# Changing a nanobody against a HIT family protein, one side chain at a time

The target is a histidine triad (HIT) family protein from Flavobacteriales, or possibly one domain of it.

Target sequence: MSSVFTKIINRVLPAYIVAEDNEHIAFLDINPIAYGHLLVVPKLEVDYIFDIEDPQYIKLFSFAKKVSLAMKKAISCQRISISVIGTEVPHAHIHLIPTNSISDVNFEKEKLSLTHDNMVEITEKIKKFI

Starting nanobody: QVQLQESGGGLVQAGGSLRLSCAASGYTSSIYFMGWYRQAPGKEREFVAAIFGDHLPWYADSVKGRFTISRDNAKNTVYLQMNSLKPEDTAVYYCAALEFRRRRSTLYWGQGTQVTVSS

Predicted complex (target, then binder):
């Protein structure tokens, strides 16, 4: 049974994709905790991120860095925070979160309700700098 | 297990309108995605429209501006208002719902409802 992220990778489910290569995909979180919050996901479906072997593990973080640099150019924020959690989806993923204060990385707070137009705009802004 | 009941299909003249409904039952967790796919004879099933959560509609390019999706969260029912119908919209329309249950996601399908648009 494939994860929700594999369903996005296979285009069964739609997503706001900002970047993709042969082994990785990045798309906006649809339940964001901050404006521009997105996920970097390996196409390899592995539950626990630390079970990913080198060099795939290193490549994943290199791809995440590339995406974060584009995010920083596209979104007004002090920095991009990085978090790996994985308690809800059994498919390794890295959270990249535009951050101005510690409260912007509180996963227990009320999620933002961005419109489709907001999400498309964010997507296009980030894609410009990939 | 989730069951999806579609209704509202039928035969309509080109330029006409139909409204599809899909009610979800038997869920034990949150239904974060509800939407519609369609399959014409000899073609693959394709995405039409969906709502993520209760506020984020998404449309295939072929139907944008003509179709409107909405959701009654209290009843876990999704509606597809189809306007300006074309013969190319003729297909079996399937409701789909994604249930998240603690670290698992399952995509459920309805039995389908026929929409036929005559020229």
């Amino acid at each position: 049974m494939s994860s929700v992220f594999t369903k996005i990778i296979n285009r069964v489910l739609p997503a706001y994709i900002v970047a993709e290569d042969n082994e990785h995909i990045a798309f906006l979180d649809i339940n964001p905790i901050a404006y521009g919050h997105l996920l970097v996901v390996p196409k390899l479906e592995v539950d626990y991120i630390f079970d990913i072997e080198d060099p795939q593990y290193i490549k994943l973080f290199s791809f995440a860095k590339k995406v974060s640099l584009a995010m920083k150019k596209a979104i007004s924020c002090q920095r991009i925070s990085i978090s790996v959690i994985g308690t809800e989806v059994p498919h390794a993923h890295i959270h990249l979160i535009p951050t101005n204060s510690i409260s912007d990385v509180n996963f227990e707070k009320e999620k933002l309700s961005l419109t489709h137009d907001n999400m498309v705009e964010i997507t296009e802004k980030i894609k410009k700098f990939i | 297990q989730v069951q999806l009941q579609e209704s509202g299909g039928g035969l309509v003249q080109a330029g006409g309108s139909l409204r599809l409904s899909c009610a979800a039952s038997g869920y034990t967790s949150s239904i974060y995605f509800m939407g519609w796919y369609r399959q014409a004879p000899g073609k693959e099933r394709e995405f039409v429209a969906a709502i993520f959560g209760d506020h984020l509609p998404w449309y295939a390019d072929s139907v944008k501006g003509r179709f409107t999706i909405s959701r009654d969260n209290a009843k876990n029912t999704v509606y597809l208002q189809m306007n300006s119908l074309k013969p190319e919209d003729t297909a079996v329309y399937y409701c789909a719902a994604l249930e998240f249950r603690r670290r698992r996601s399952t995509l459920y399908w309805g039995q389908g409802t026929q929409v036929t648009v005559s020229s």

The site on the target is mostly loops, including V12 to Y16, I30, D47, G86 to P90 and S113 to T115. Helices contribute residues such as V4, K7 and H116. Numbering runs sequentially along each chain and follows no antibody scheme.

All structures here are computed, and every gain or loss in binding is a prediction that no measurement has confirmed. Each step makes one change to the working design, the best so far, and is judged against it.

1. What does L107W do in the nanobody's CDR3? It is expected to hurt. Leucine only grazes the target's K7 and V12, while tryptophan rests against L13. New contacts appear elsewhere, but the binder's F100 and S105 both lose their hold on the target's V4, suggesting that the large ring unsettles the loop. L107 stays.

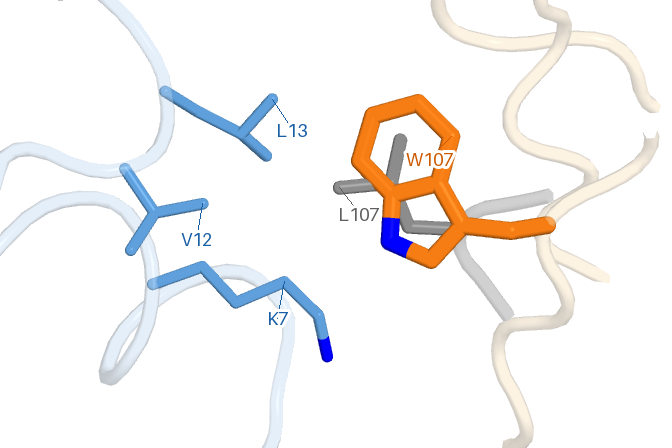
L107W beside target residues K7, V12 and L13, with the old side chain in gray, the new one in orange and the target's residues in blue. The close-ups each come from a single predicted structure, whose polar contacts are dashed; a bond that most other predictions lack is treated as absent in the text.

2. How does a smaller ring, L107F, fare in the same place? The calculation disfavors it too. Phenylalanine lies against the target's K7, V12 and L13, a fuller fit than leucine's, so the contacts do not explain the result. Touching more of the target is no guarantee of a better design, and leucine remains.

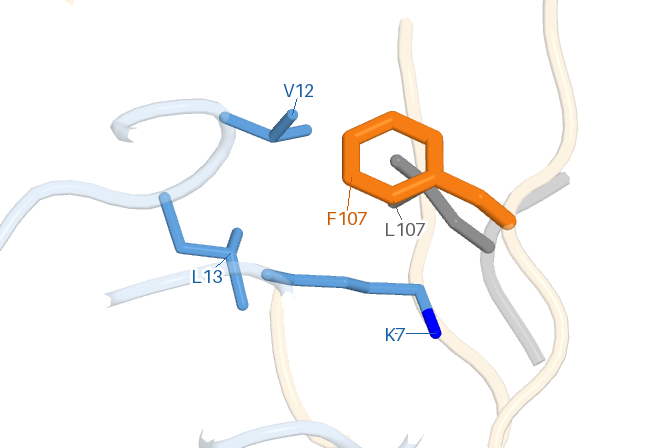
L107F with target residues K7, V12 and L13.

3. What about R103M, also in CDR3? This variant is predicted to bind worse. Arginine forms a salt bridge with the target's D47, hydrogen bonds to the backbone of G86 and T87, and lies along T87, E88 and P90. Methionine keeps only the P90 contact, probably because it offers length without charge or hydrogen bond donors. R103 is retained.

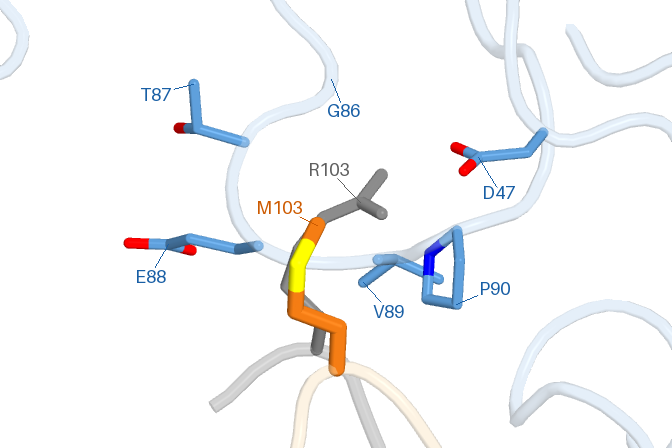
R103M with the target's D47 and G86 to P90.

4. In CDR2, what comes of F52W? The calculation favors it. Phenylalanine touches the target's P14 and I30, whereas tryptophan sits against L13 and I30 and hydrogen bonds to the P14 backbone. Its ring NH, a donor that phenylalanine lacks, is a plausible source of the gain. Nearby, the target's H116 loses contact with the binder's L56 and gains a hydrogen bond with the backbone of P57. W52 joins the working design.

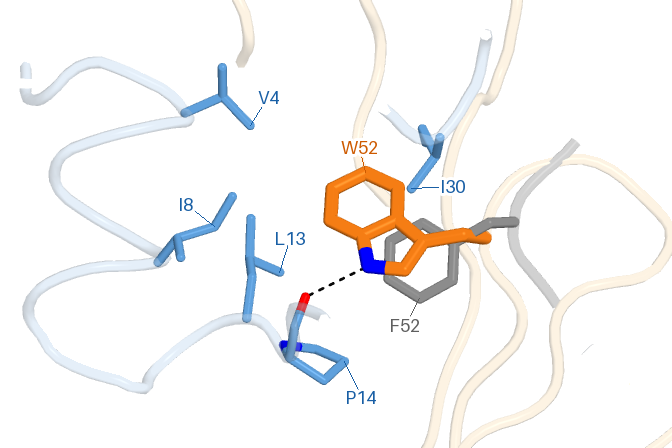
F52W among target residues V4, I8, L13, P14 and I30.

5. Back in CDR3, how does the small, polar R103T compare? It is expected to hurt. Threonine only brushes the target's E88 and P90, and seems too short to replace arginine's bonds to D47, G86 and T87. The binder's H55 gains a hydrogen bond to the target's L114 backbone, but the change is still set aside.

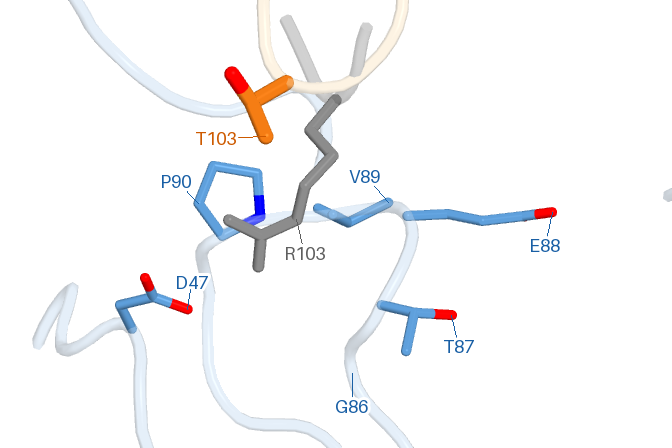
R103T with the target's D47 and G86 to P90.

6. What is the effect of Y32I in CDR1? The nanobody is predicted to bind better. Neither tyrosine nor isoleucine makes a lasting contact with the target, so there is no direct explanation. The binder's R104 now meets the target's M1, which may reflect an indirect shift in the loops. I32 is carried forward with W52.

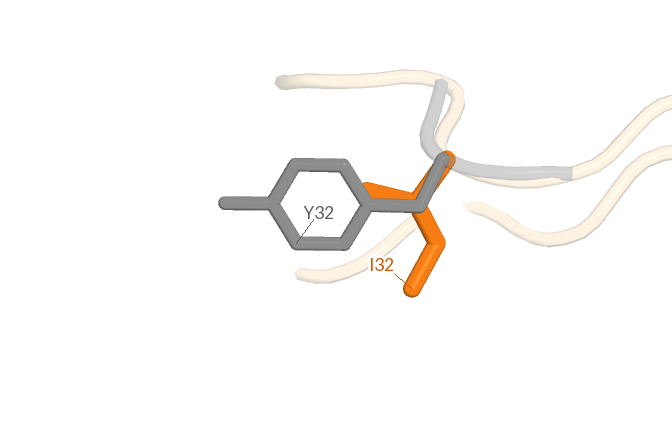
Y32I, with no target residue near enough to be drawn.

7. What happens when R103D reverses a charge in CDR3? Predicted binding is far worse. Aspartate loses arginine's salt bridge and hydrogen bonds and just skims the target's P90. The binder's S105 also loses its hydrogen bond to the target's V4, though W58 gains one to Y16. An acid near the target's D47 and E88 is probably repelled, which would explain why it fares worse than the neutral replacements. Arginine stays.

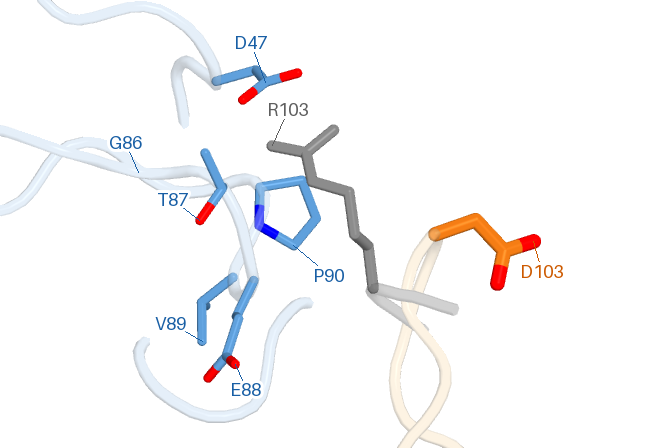
R103D with the target's D47 and G86 to P90.

8. How does CDR2 respond to L56F? The change is disfavored by the calculation. Leucine leans on the target's I30, while phenylalanine meets T115 instead. The binder's S105 gains a backbone hydrogen bond to K7, but W58 and R104 lose touch with the target's H116 and M1, respectively. Giving up a hydrophobic partner in I30 may be the cost, and L56 is kept.

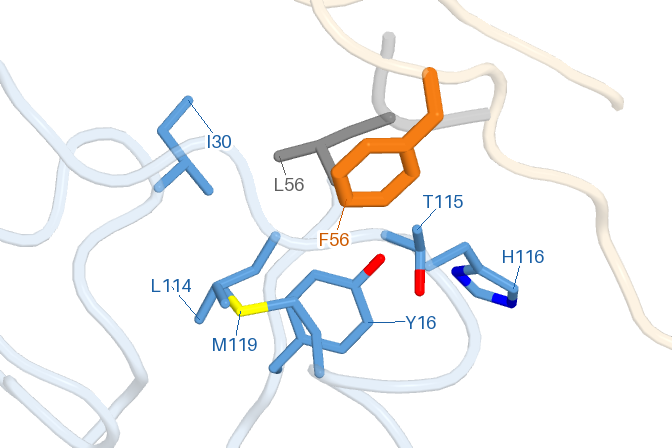
L56F among target residues Y16, I30, L114, T115, H116 and M119.

9. And W58F, further along CDR2? This is expected to help. Phenylalanine keeps tryptophan's contacts with the target's P14, A15 and Y16 but no longer reaches H116. The binder's W52 now nestles against P14, while L107 parts from the target's K7. The smaller ring may let its neighbor settle more closely on this loop. F58 enters the working design.

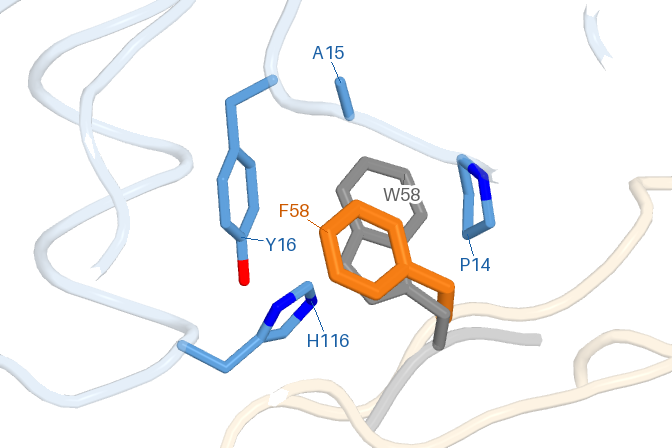
W58F with target residues P14, A15, Y16 and H116.

10. Next door in CDR2, what does P57I bring? The variant is predicted to bind worse. The backbone hydrogen bond to the target's H116 survives, but proline's snug contact with that residue goes, as does the packing of the binder's W52 against P14. Proline's rigid ring may help hold CDR2 in shape, and it stays.

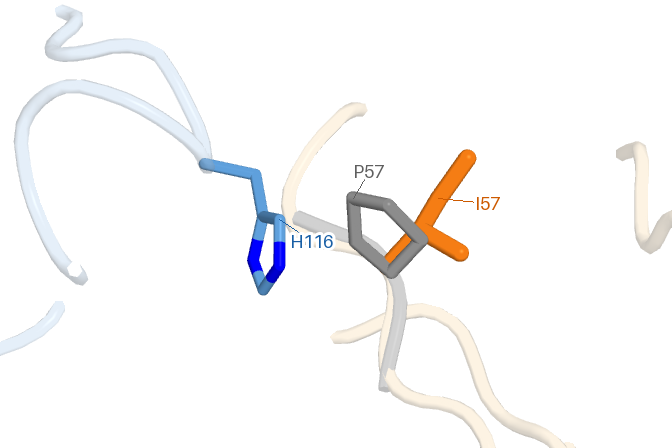
P57I beside the target's H116.

11. What follows from shortening a CDR2 side chain with L56V? The calculation disfavors it. Valine makes no stable target contact, so I30 is lost, just as with phenylalanine. The binder's L107 regains K7, but W52 loses its packing with P14, H55 its hydrogen bond to L114, and P57 its packing with H116. Leucine appears to have the reach and shape for I30, and is retained.

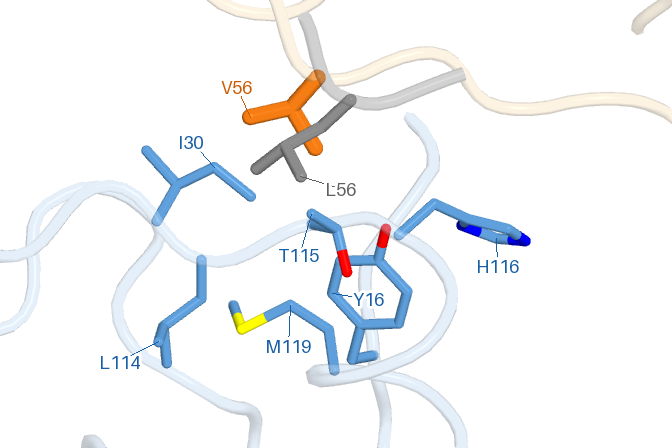
L56V among target residues Y16, I30, L114, T115, H116 and M119.

12. What does an added hydroxyl, F58Y, do in CDR2? It is expected to hurt. Tyrosine keeps phenylalanine's contacts, reaches the target's H116 and hydrogen bonds to the A15 backbone, while the binder's L56 picks up T115. However, W52 loses its packing with the target's V4 and P14, and H55 its bond to L114. Like tryptophan, tyrosine may extend far enough to disturb its neighbors. F58 remains.

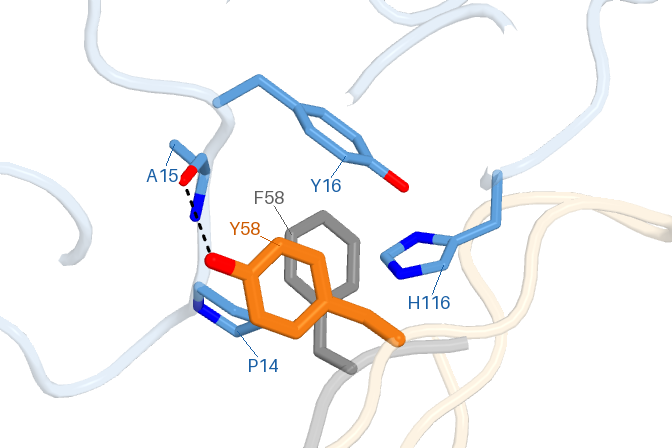
F58Y with target residues P14, A15, Y16 and H116.

13. How does R104L in CDR3 turn out? It is predicted to bind about as well as the working design. Arginine only grazes the target's M1, and leucine finds no regular partner, while the binder's L107 regains K7. There seems to be little to lose at this position, and the change is not adopted.

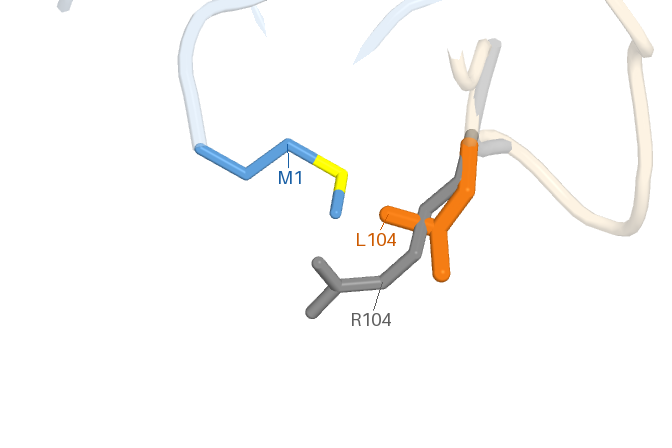
R104L near the target's M1.

14. In CDR1, what is the result of F33Y? The calculation has no clear preference. Both rings rest on the target's L13 and P14, and the hydroxyl adds no hydrogen bond to the target. The binder's W52 loses packing with V4 and P14, while L107 gains K7. The shared ring probably does the work here, and F33 stays.

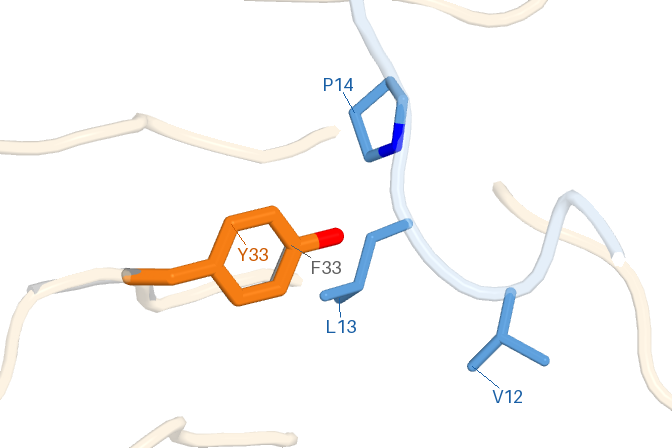
F33Y with target residues V12, L13 and P14.

15. What about R104M in CDR3? It is expected neither to help nor to hurt. Methionine gives up arginine's faint touch on the target's M1, and no other contacts shift. As with leucine, this suggests that the side chain contributes little to the interface. The working design keeps R104.

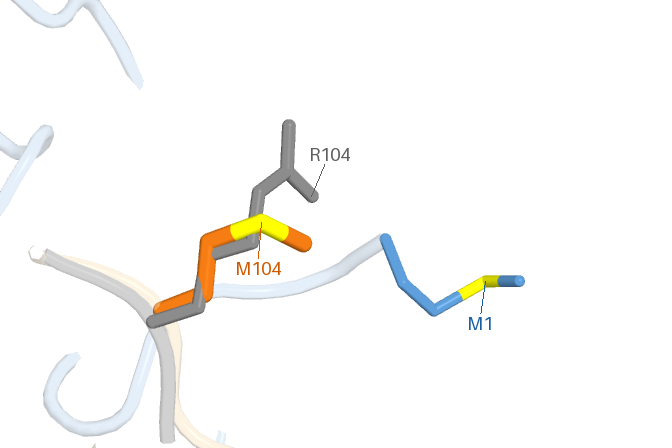
R104M near the target's M1.

The best design overall is the one from step 9. It carries Y32I, F52W and W58F, and is predicted to bind far better than the starting nanobody, with a confidently modelled interface.

Final nanobody: QVQLQESGGGLVQAGGSLRLSCAASGYTSSIIFMGWYRQAPGKEREFVAAIWGDHLPFYADSVKGRFTISRDNAKNTVYLQMNSLKPEDTAVYYCAALEFRRRRSTLYWGQGTQVTVSS

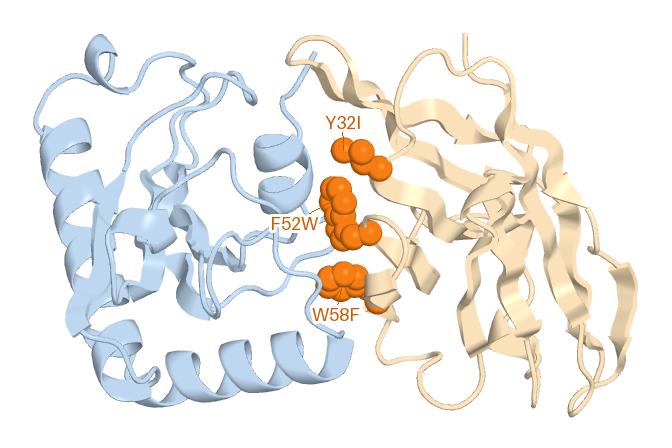
The whole final complex, with the target in pale blue, the binder in pale orange and the changed side chains I32, W52 and F58 as orange spheres.

What does this target want from a binder? The predictions favor aromatic side chains around its V12 to Y16 loop. The binder's W52 combines packing with a backbone hydrogen bond, position 58 does best with plain phenylalanine, and position 33 accepts phenylalanine or tyrosine. Framework residues Y37 and F47 also meet this loop, and H55 bonds to the target's L114, though none of these is varied.

Beyond that loop, the calculation favors arginine at binder position 103, facing the target's acidic D47 and E88. It also prefers leucine at 56 against I30, proline at 57 against H116 and, for reasons the contacts leave open, isoleucine at 32. Position 104 tolerates leucine or methionine.

The predictions argue most strongly against an acid at 103. They also disfavor the neutral replacements tried there, aromatic rings at 107, phenylalanine or valine at 56, isoleucine at 57, and the larger aromatics at 58.